Engineer: The target is a DUF3168 domain-containing protein from Sphingobacterium.

Target sequence: MRLDPSFELRAGYIGSLANLMYKGVNVPAFDEIRDSGDVSKNYIIISGQTFTEDSLKCGFATDNAISLNIITTFAKGTGTKKTSEEIANMILDRVYPENGETGITINNFHIWKTRLLMNKTLIDETADQRIITKILTFQHNINSIV

Starting minibinder: EDFGDIFEKRMKELRKLLKKKNITDPEEFRREINESAHEFYDEMKENGFDDDRDLYFFIYLFIRTMYSILARLYRFRFVFR

Predicted complex (target, then binder):
């Protein structure tokens, strides 16, 4: 059966990033920006996701990518890249542990390969804030179990 | 030469352009993002990235990532529509 893993992968990410605490303050993760009434200074957005079929002889398989924006907010003229870098390391510990297996478990699917495709930083300013965004992009090879 | 470096360069250039133009119209944002995505595609091909599946994936990721960033910027300056 050919199943799109997109929802389960996002759910796995949101679950894996639950209760991420940076210096005692929660860094919430969202699967999309819309009406966030109380957005903390530091938060994570799933900014993009796609997949391509890469089926093997014995089953349906997909090559998936998912991108996270780590958004850190400072007063204009202040701020450090260190904040987003430390949060990124906390995310890596949960998603891409050093033992070579994924740290993400998802329902009805098996992730058998994980890669970090991109790790870049953007700095931007509004009228009164500096925003430092760290972009992490992961690639996952995923098989349907069902 | 690395696709990550090309991606970062194009994102920075687009953000500079949007800032300079002080764009407030979401349709104009869409046009600028799409135009930049075409330039990203061309630069990727010039640098030897010729697998169409990878190119379409990274173009899509570029577009979605920039929309995510712009939604945040609009929140601080303008109502996002």

Analyst: None of these binders has been made or tested; all structures and outcomes are predictions.

Engineer: With the starting design as the template, how does the replacement R15K change predicted affinity?

Analyst: It holds about steady. Both side chains put a positive charge on the binder's first helix, and neither gives a reliable placement on the target. The template stays.

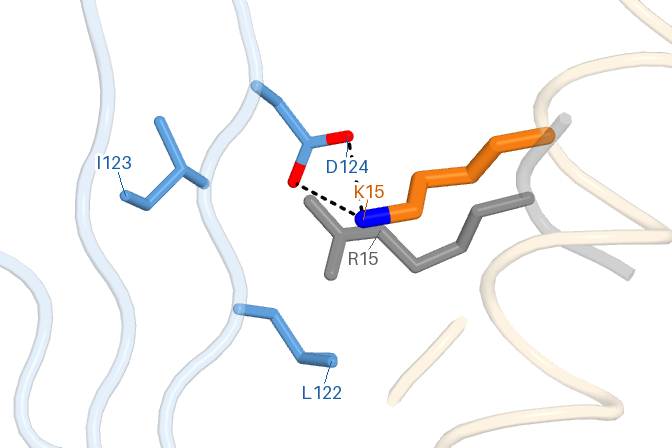
R15K with target Leu122, Ile123 and Asp124, showing the old side chain in gray, the new in orange and the target's residues in blue. In every panel, a dashed line is a polar contact in that particular model; some don't hold up in repeat predictions, and the text doesn't count them.

Engineer: Does the R64H variant gain or lose affinity?

Analyst: Neither; predicted affinity is about the same. Docking is uncertain with either residue in the third helix, so the binder keeps Arg64.

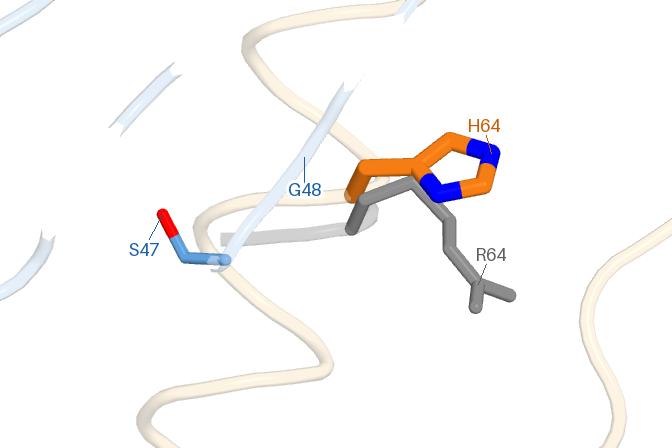
R64H with target Ser47 and Gly48.

Engineer: Is binding preserved, improved or reduced following I69L?

Analyst: Preserved, in the prediction. The third-helix leucine grazes target Leu122, Asp124 and Thr133, whereas the isoleucine version has no settled placement. The template is unchanged.

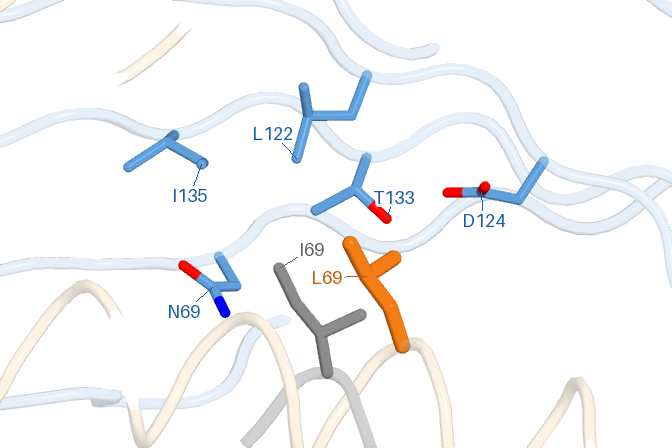
I69L with target Leu122, Asp124 and Thr133.

Engineer: What do L61F and R72Y together do to binding?

Analyst: They weaken predicted binding and are dropped. Both add rings to the third helix, but docking remains uncertain, so contacts cannot explain the loss.

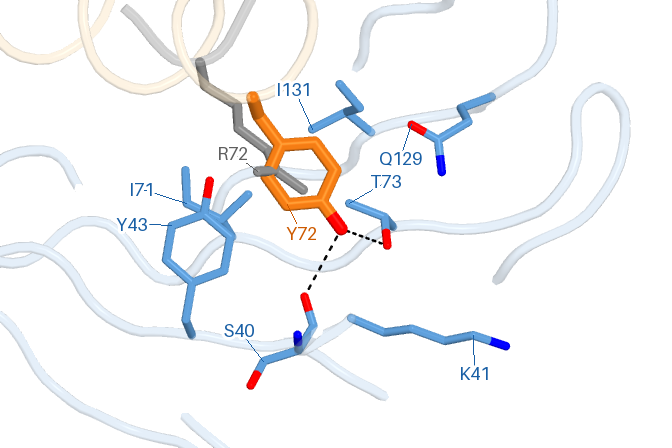
R72Y with target Tyr43, Ile71, Gln129 and Ile131.

Engineer: Is G4A with K12N an upgrade over the template?

Analyst: Yes, a large predicted upgrade, and this becomes the template. The previously unplaced binder now docks, with its Ala4 against target Met118 and Lys120 and its Asn12 brushing target Leu122. Alanine favors helices more than glycine does and may steady the first helix while adding packing, but neither replacement can be credited alone.

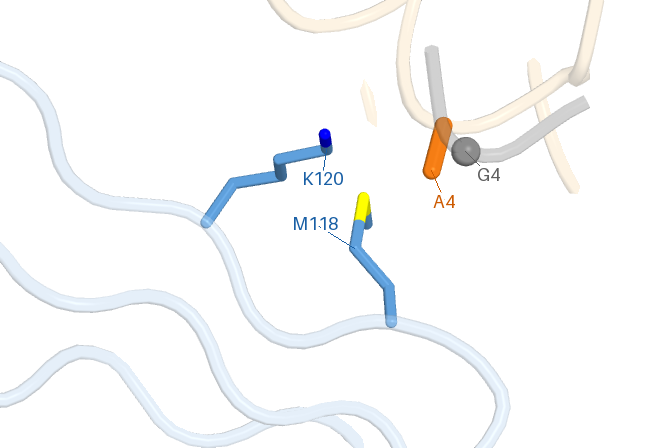
G4A with target Met118 and Lys120.

Engineer: Describe the change in predicted affinity from R64V.

Analyst: It falls sharply, so the template stays. Binder Arg64 rests on target Ile33 and hydrogen-bonds to the backbone of target Ser47. Valine touches target Ser47 and Gly48 but loses that bond and the isoleucine contact. In the docked binder, reach and a hydrogen-bond donor appear to matter here.

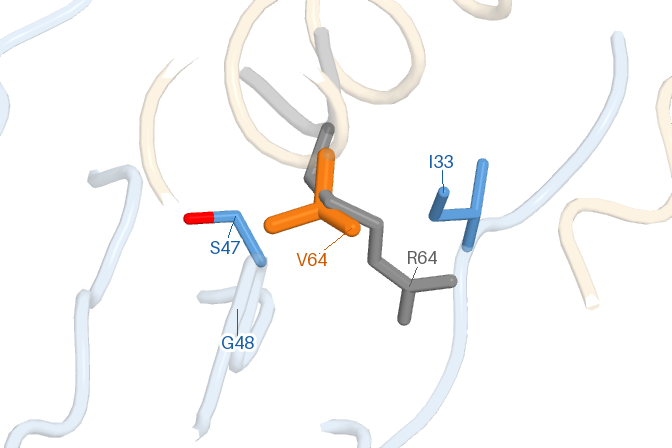
R64V with target Ile33, Ser47 and Gly48.

Engineer: Does the variant with A71N and R75Y gain or lose affinity?

Analyst: It loses much of its predicted affinity and is set aside. Binder position 71 only skims the target either way. Arg75, in a binder loop, forms salt bridges with target Asp35 and Asp38, while tyrosine merely grazes target Ser36 and Gln129. Binder Arg72 also loses its bridge to target Asp35. Lost charge pairing with this acidic loop is a likely cause.

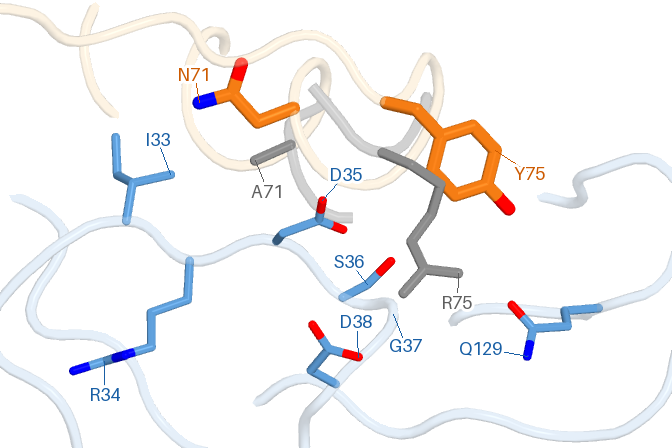
A71N and R75Y with target Ile33, Asp35, Ser36 and Asp38.

Engineer: Is binding preserved, improved or reduced following F3Y and M11Q?

Analyst: Greatly reduced, by prediction, and neither is kept. In the binder's first helix, Phe3 lies against target Leu117 and Met118, and Met11 against target Leu122. The variant has no dependable placement. Added polarity probably suits these greasy strand residues poorly, though either replacement could be responsible.

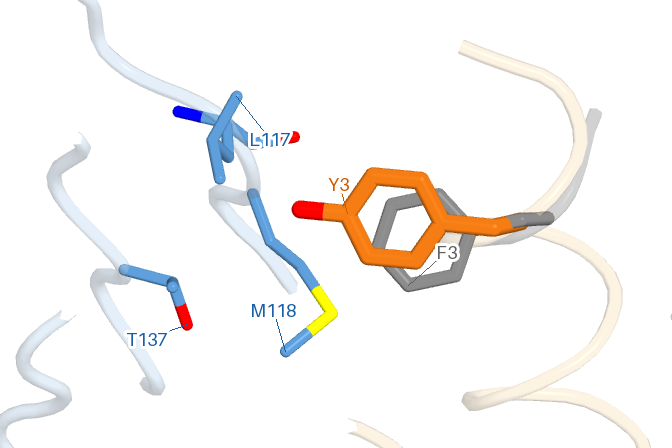
F3Y with target Leu117, Met118 and Thr137.

Engineer: What do A71E and R72Q do to binding?

Analyst: They greatly weaken predicted binding and are discarded. Binder Arg72 bridges to target Asp35, hydrogen-bonds to target Gln129 and lies across the target's Gly37, Tyr43, Ile71 and Ile131. Glutamine bonds to target Tyr43 and keeps some packing, but lacks the charge. Binder Glu71 loses alanine's light contacts and may be repelled by the acidic loop.

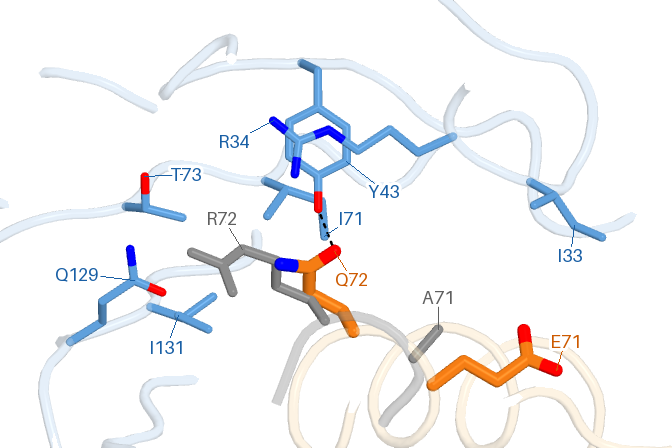
A71E and R72Q with target Ile33, Tyr43, Ile71 and Gln129.

Engineer: Is F3M with R15L an upgrade over the template?

Analyst: No, it is a large predicted downgrade, so the template stays. Binder Met3 finds no lasting contact where phenylalanine meets target Leu117 and Met118. Binder Arg15 forms a salt bridge with target Asp124 and a hydrogen bond to the backbone of target Ile123; leucine only leans on the aspartate. Either loss could matter.

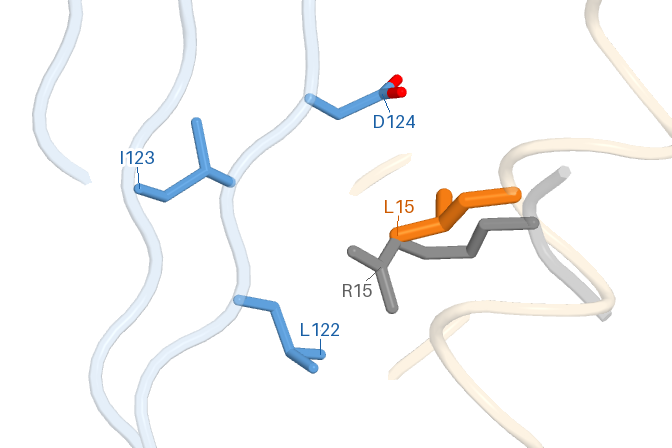
R15L with target Leu122, Ile123 and Asp124.

Engineer: Describe the change in predicted affinity from R15N alone.

Analyst: It falls steeply and docking becomes uncertain, so the binder keeps Arg15. This trial isolates the position: asparagine is polar, but short and neutral, and probably cannot replace arginine's bonds to target Ile123 and Asp124 or its packing on target Leu122.

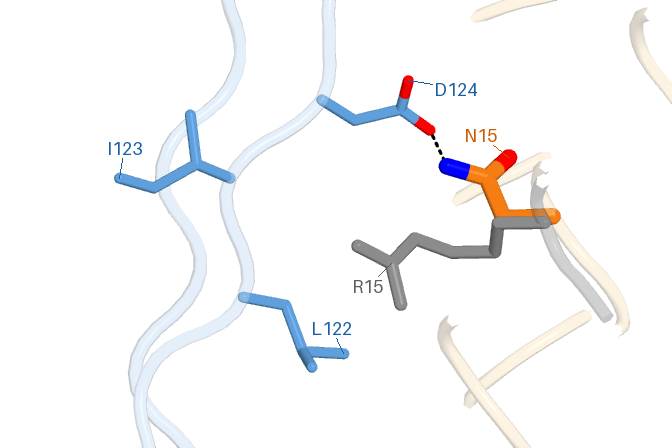
R15N with target Leu122, Ile123 and Asp124.

Engineer: Does the variant with R53F and R72T gain or lose affinity?

Analyst: It loses predicted affinity and is dropped. Binder position 53, in the third helix, trades contact with target Asp54 for target Phe51 and Thr52. Binder Thr72 bonds to target Tyr43 and touches target Ile131, but lacks the bridge to target Asp35. That may contribute, though the two effects are not separated.

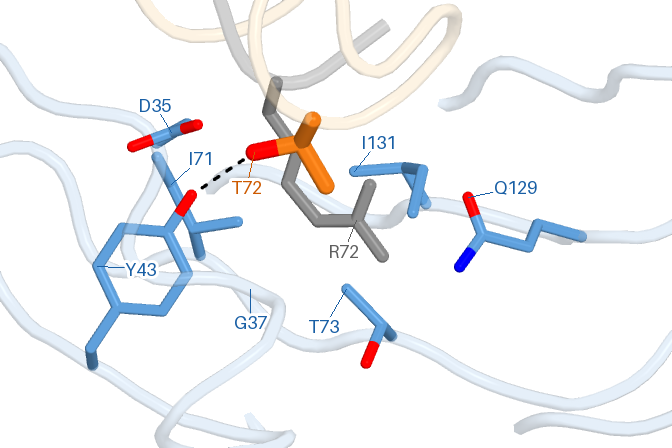
R72T with target Asp35, Tyr43 and Ile131.

Engineer: Is binding preserved, improved or reduced following F57R?

Analyst: Improved, in the prediction, and this becomes the template. Phe57, in the binder's third helix, sits against target Thr50, Ala65 and Thr137. Arginine keeps the first two contacts, hydrogen-bonds to target Thr50, and engages target Asp63 through both a salt bridge and a backbone hydrogen bond. Its long stem seems to preserve packing while its charged tip reaches polar partners the ring cannot satisfy.

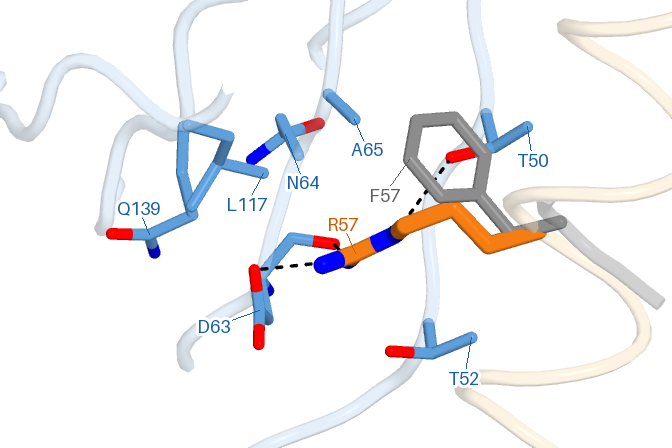
F57R with target Thr50, Asp63 and Ala65.

Engineer: What do E8Q and F80Y do to binding?

Analyst: They weaken predicted binding considerably, so neither is kept. In the first helix, binder Gln8 still touches target Lys120 and gains a bond to the backbone of target Thr121, but loses glutamate's salt bridge to that lysine. Binder loop position 80 loses a faint contact with target Ile33. The missing bridge is a plausible cause, but is not isolated.

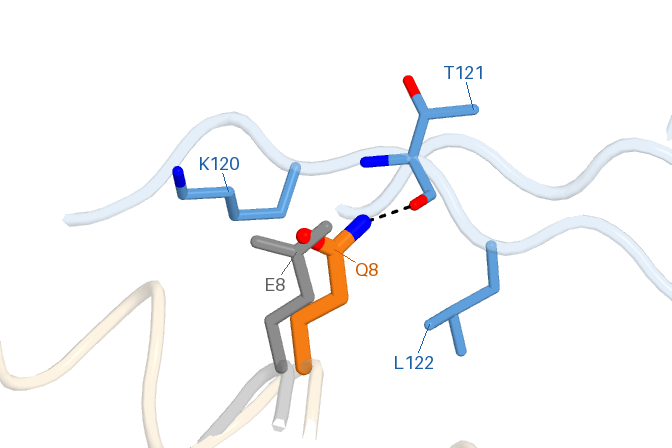
E8Q with target Lys120, Thr121 and Leu122.

Engineer: Is K20E an upgrade over the template?

Analyst: No, it is a predicted sideways move, and the template stays. Neither side chain at this first-helix position holds a contact with the target, which probably explains why charge reversal is tolerated.

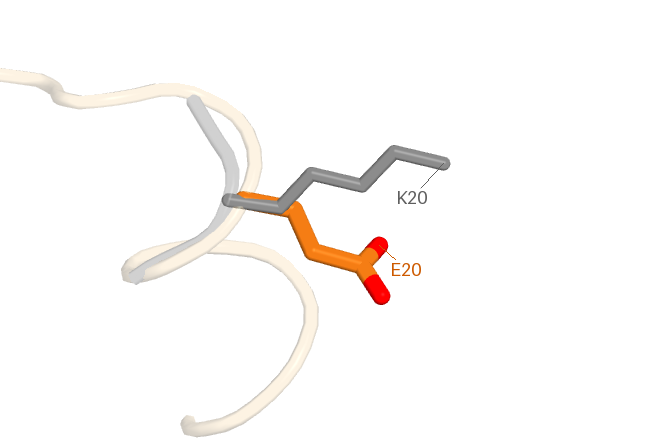
K20E, with no target residue near enough to draw.

Engineer: Describe the change in predicted affinity from F7V with F80Q.

Analyst: It falls a long way, and both are discarded. Binder Phe7 presses on target Met118, while binder Phe80 only brushes target Ile33; the variant no longer docks reliably. The smaller valine may leave a gap and is less suited to a helix, though its share is unknown.

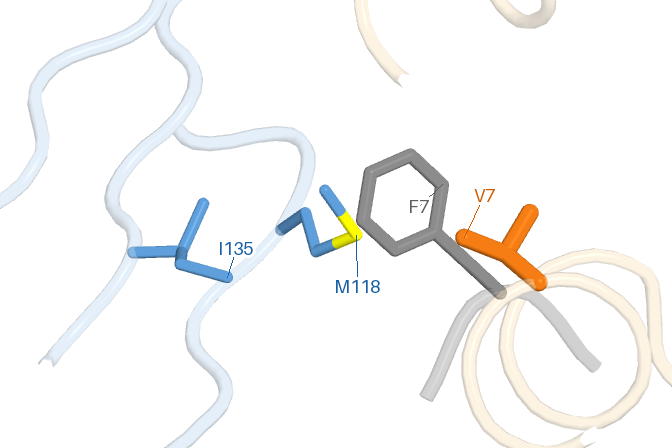
F7V with target Met118 and Ile135.

Engineer: Does the variant with K19R and R64D gain or lose affinity?

Analyst: It loses a great deal of predicted affinity, so the template stays. Binder position 19 trades a backbone hydrogen bond with target Glu125 for a salt bridge with target Asp124. Binder Asp64 touches only target Gly48, giving up target Ile33 and Ser47. The resemblance to R64V suggests that losing this arginine is costly.

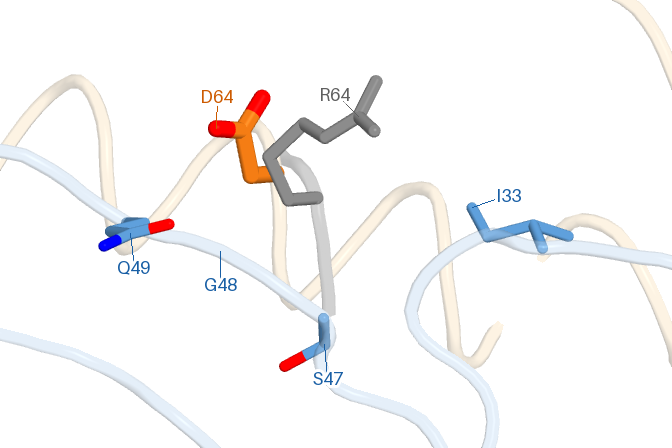
R64D with target Ile33, Ser47 and Gly48.

Engineer: Which design is best overall?

Analyst: The one carrying G4A, K12N and F57R. It is predicted to bind far better than the start, with a confidently modelled interface.

Final sequence: EDFADIFEKRMNELRKLLKKKNITDPEEFRREINESAHEFYDEMKENGFDDDRDLYRFIYLFIRTMYSILARLYRFRFVFR

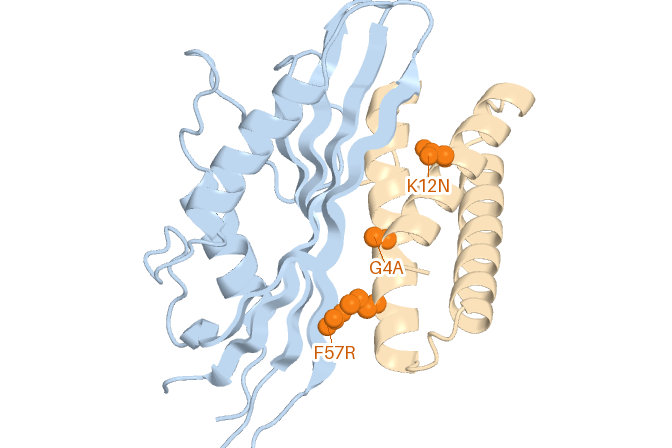
The final complex, with the target pale blue, the binder pale orange and the side chains that differ from the start as orange spheres.

Engineer: What does this target want from a binder?

Analyst: The predictions favor two helices lying across the target's strands, with hydrophobic packing flanked by matched charges. On the binder's first helix, they favor small Ala4, which arrives together with Asn12, and nonpolar Phe3, Phe7 and Met11 over target Leu117, Met118 and Leu122. Beside these, binder Glu8 pairs with target Lys120, and binder Arg15 with target Asp124.

On the third helix and following loop, they favor long, positive side chains: binder Arg57 for target Asp63, binder Arg64 for the backbone of target Ser47, and binder Arg72 and Arg75 for the acidic loop around target Asp35. Single replacements support the arginines at 15, 57 and 64, while the rest is inferred from paired replacements and contacts. The predictions argue against shortening these arginines, neutralizing the salt bridges, or making the first helix's hydrophobic face smaller or more polar.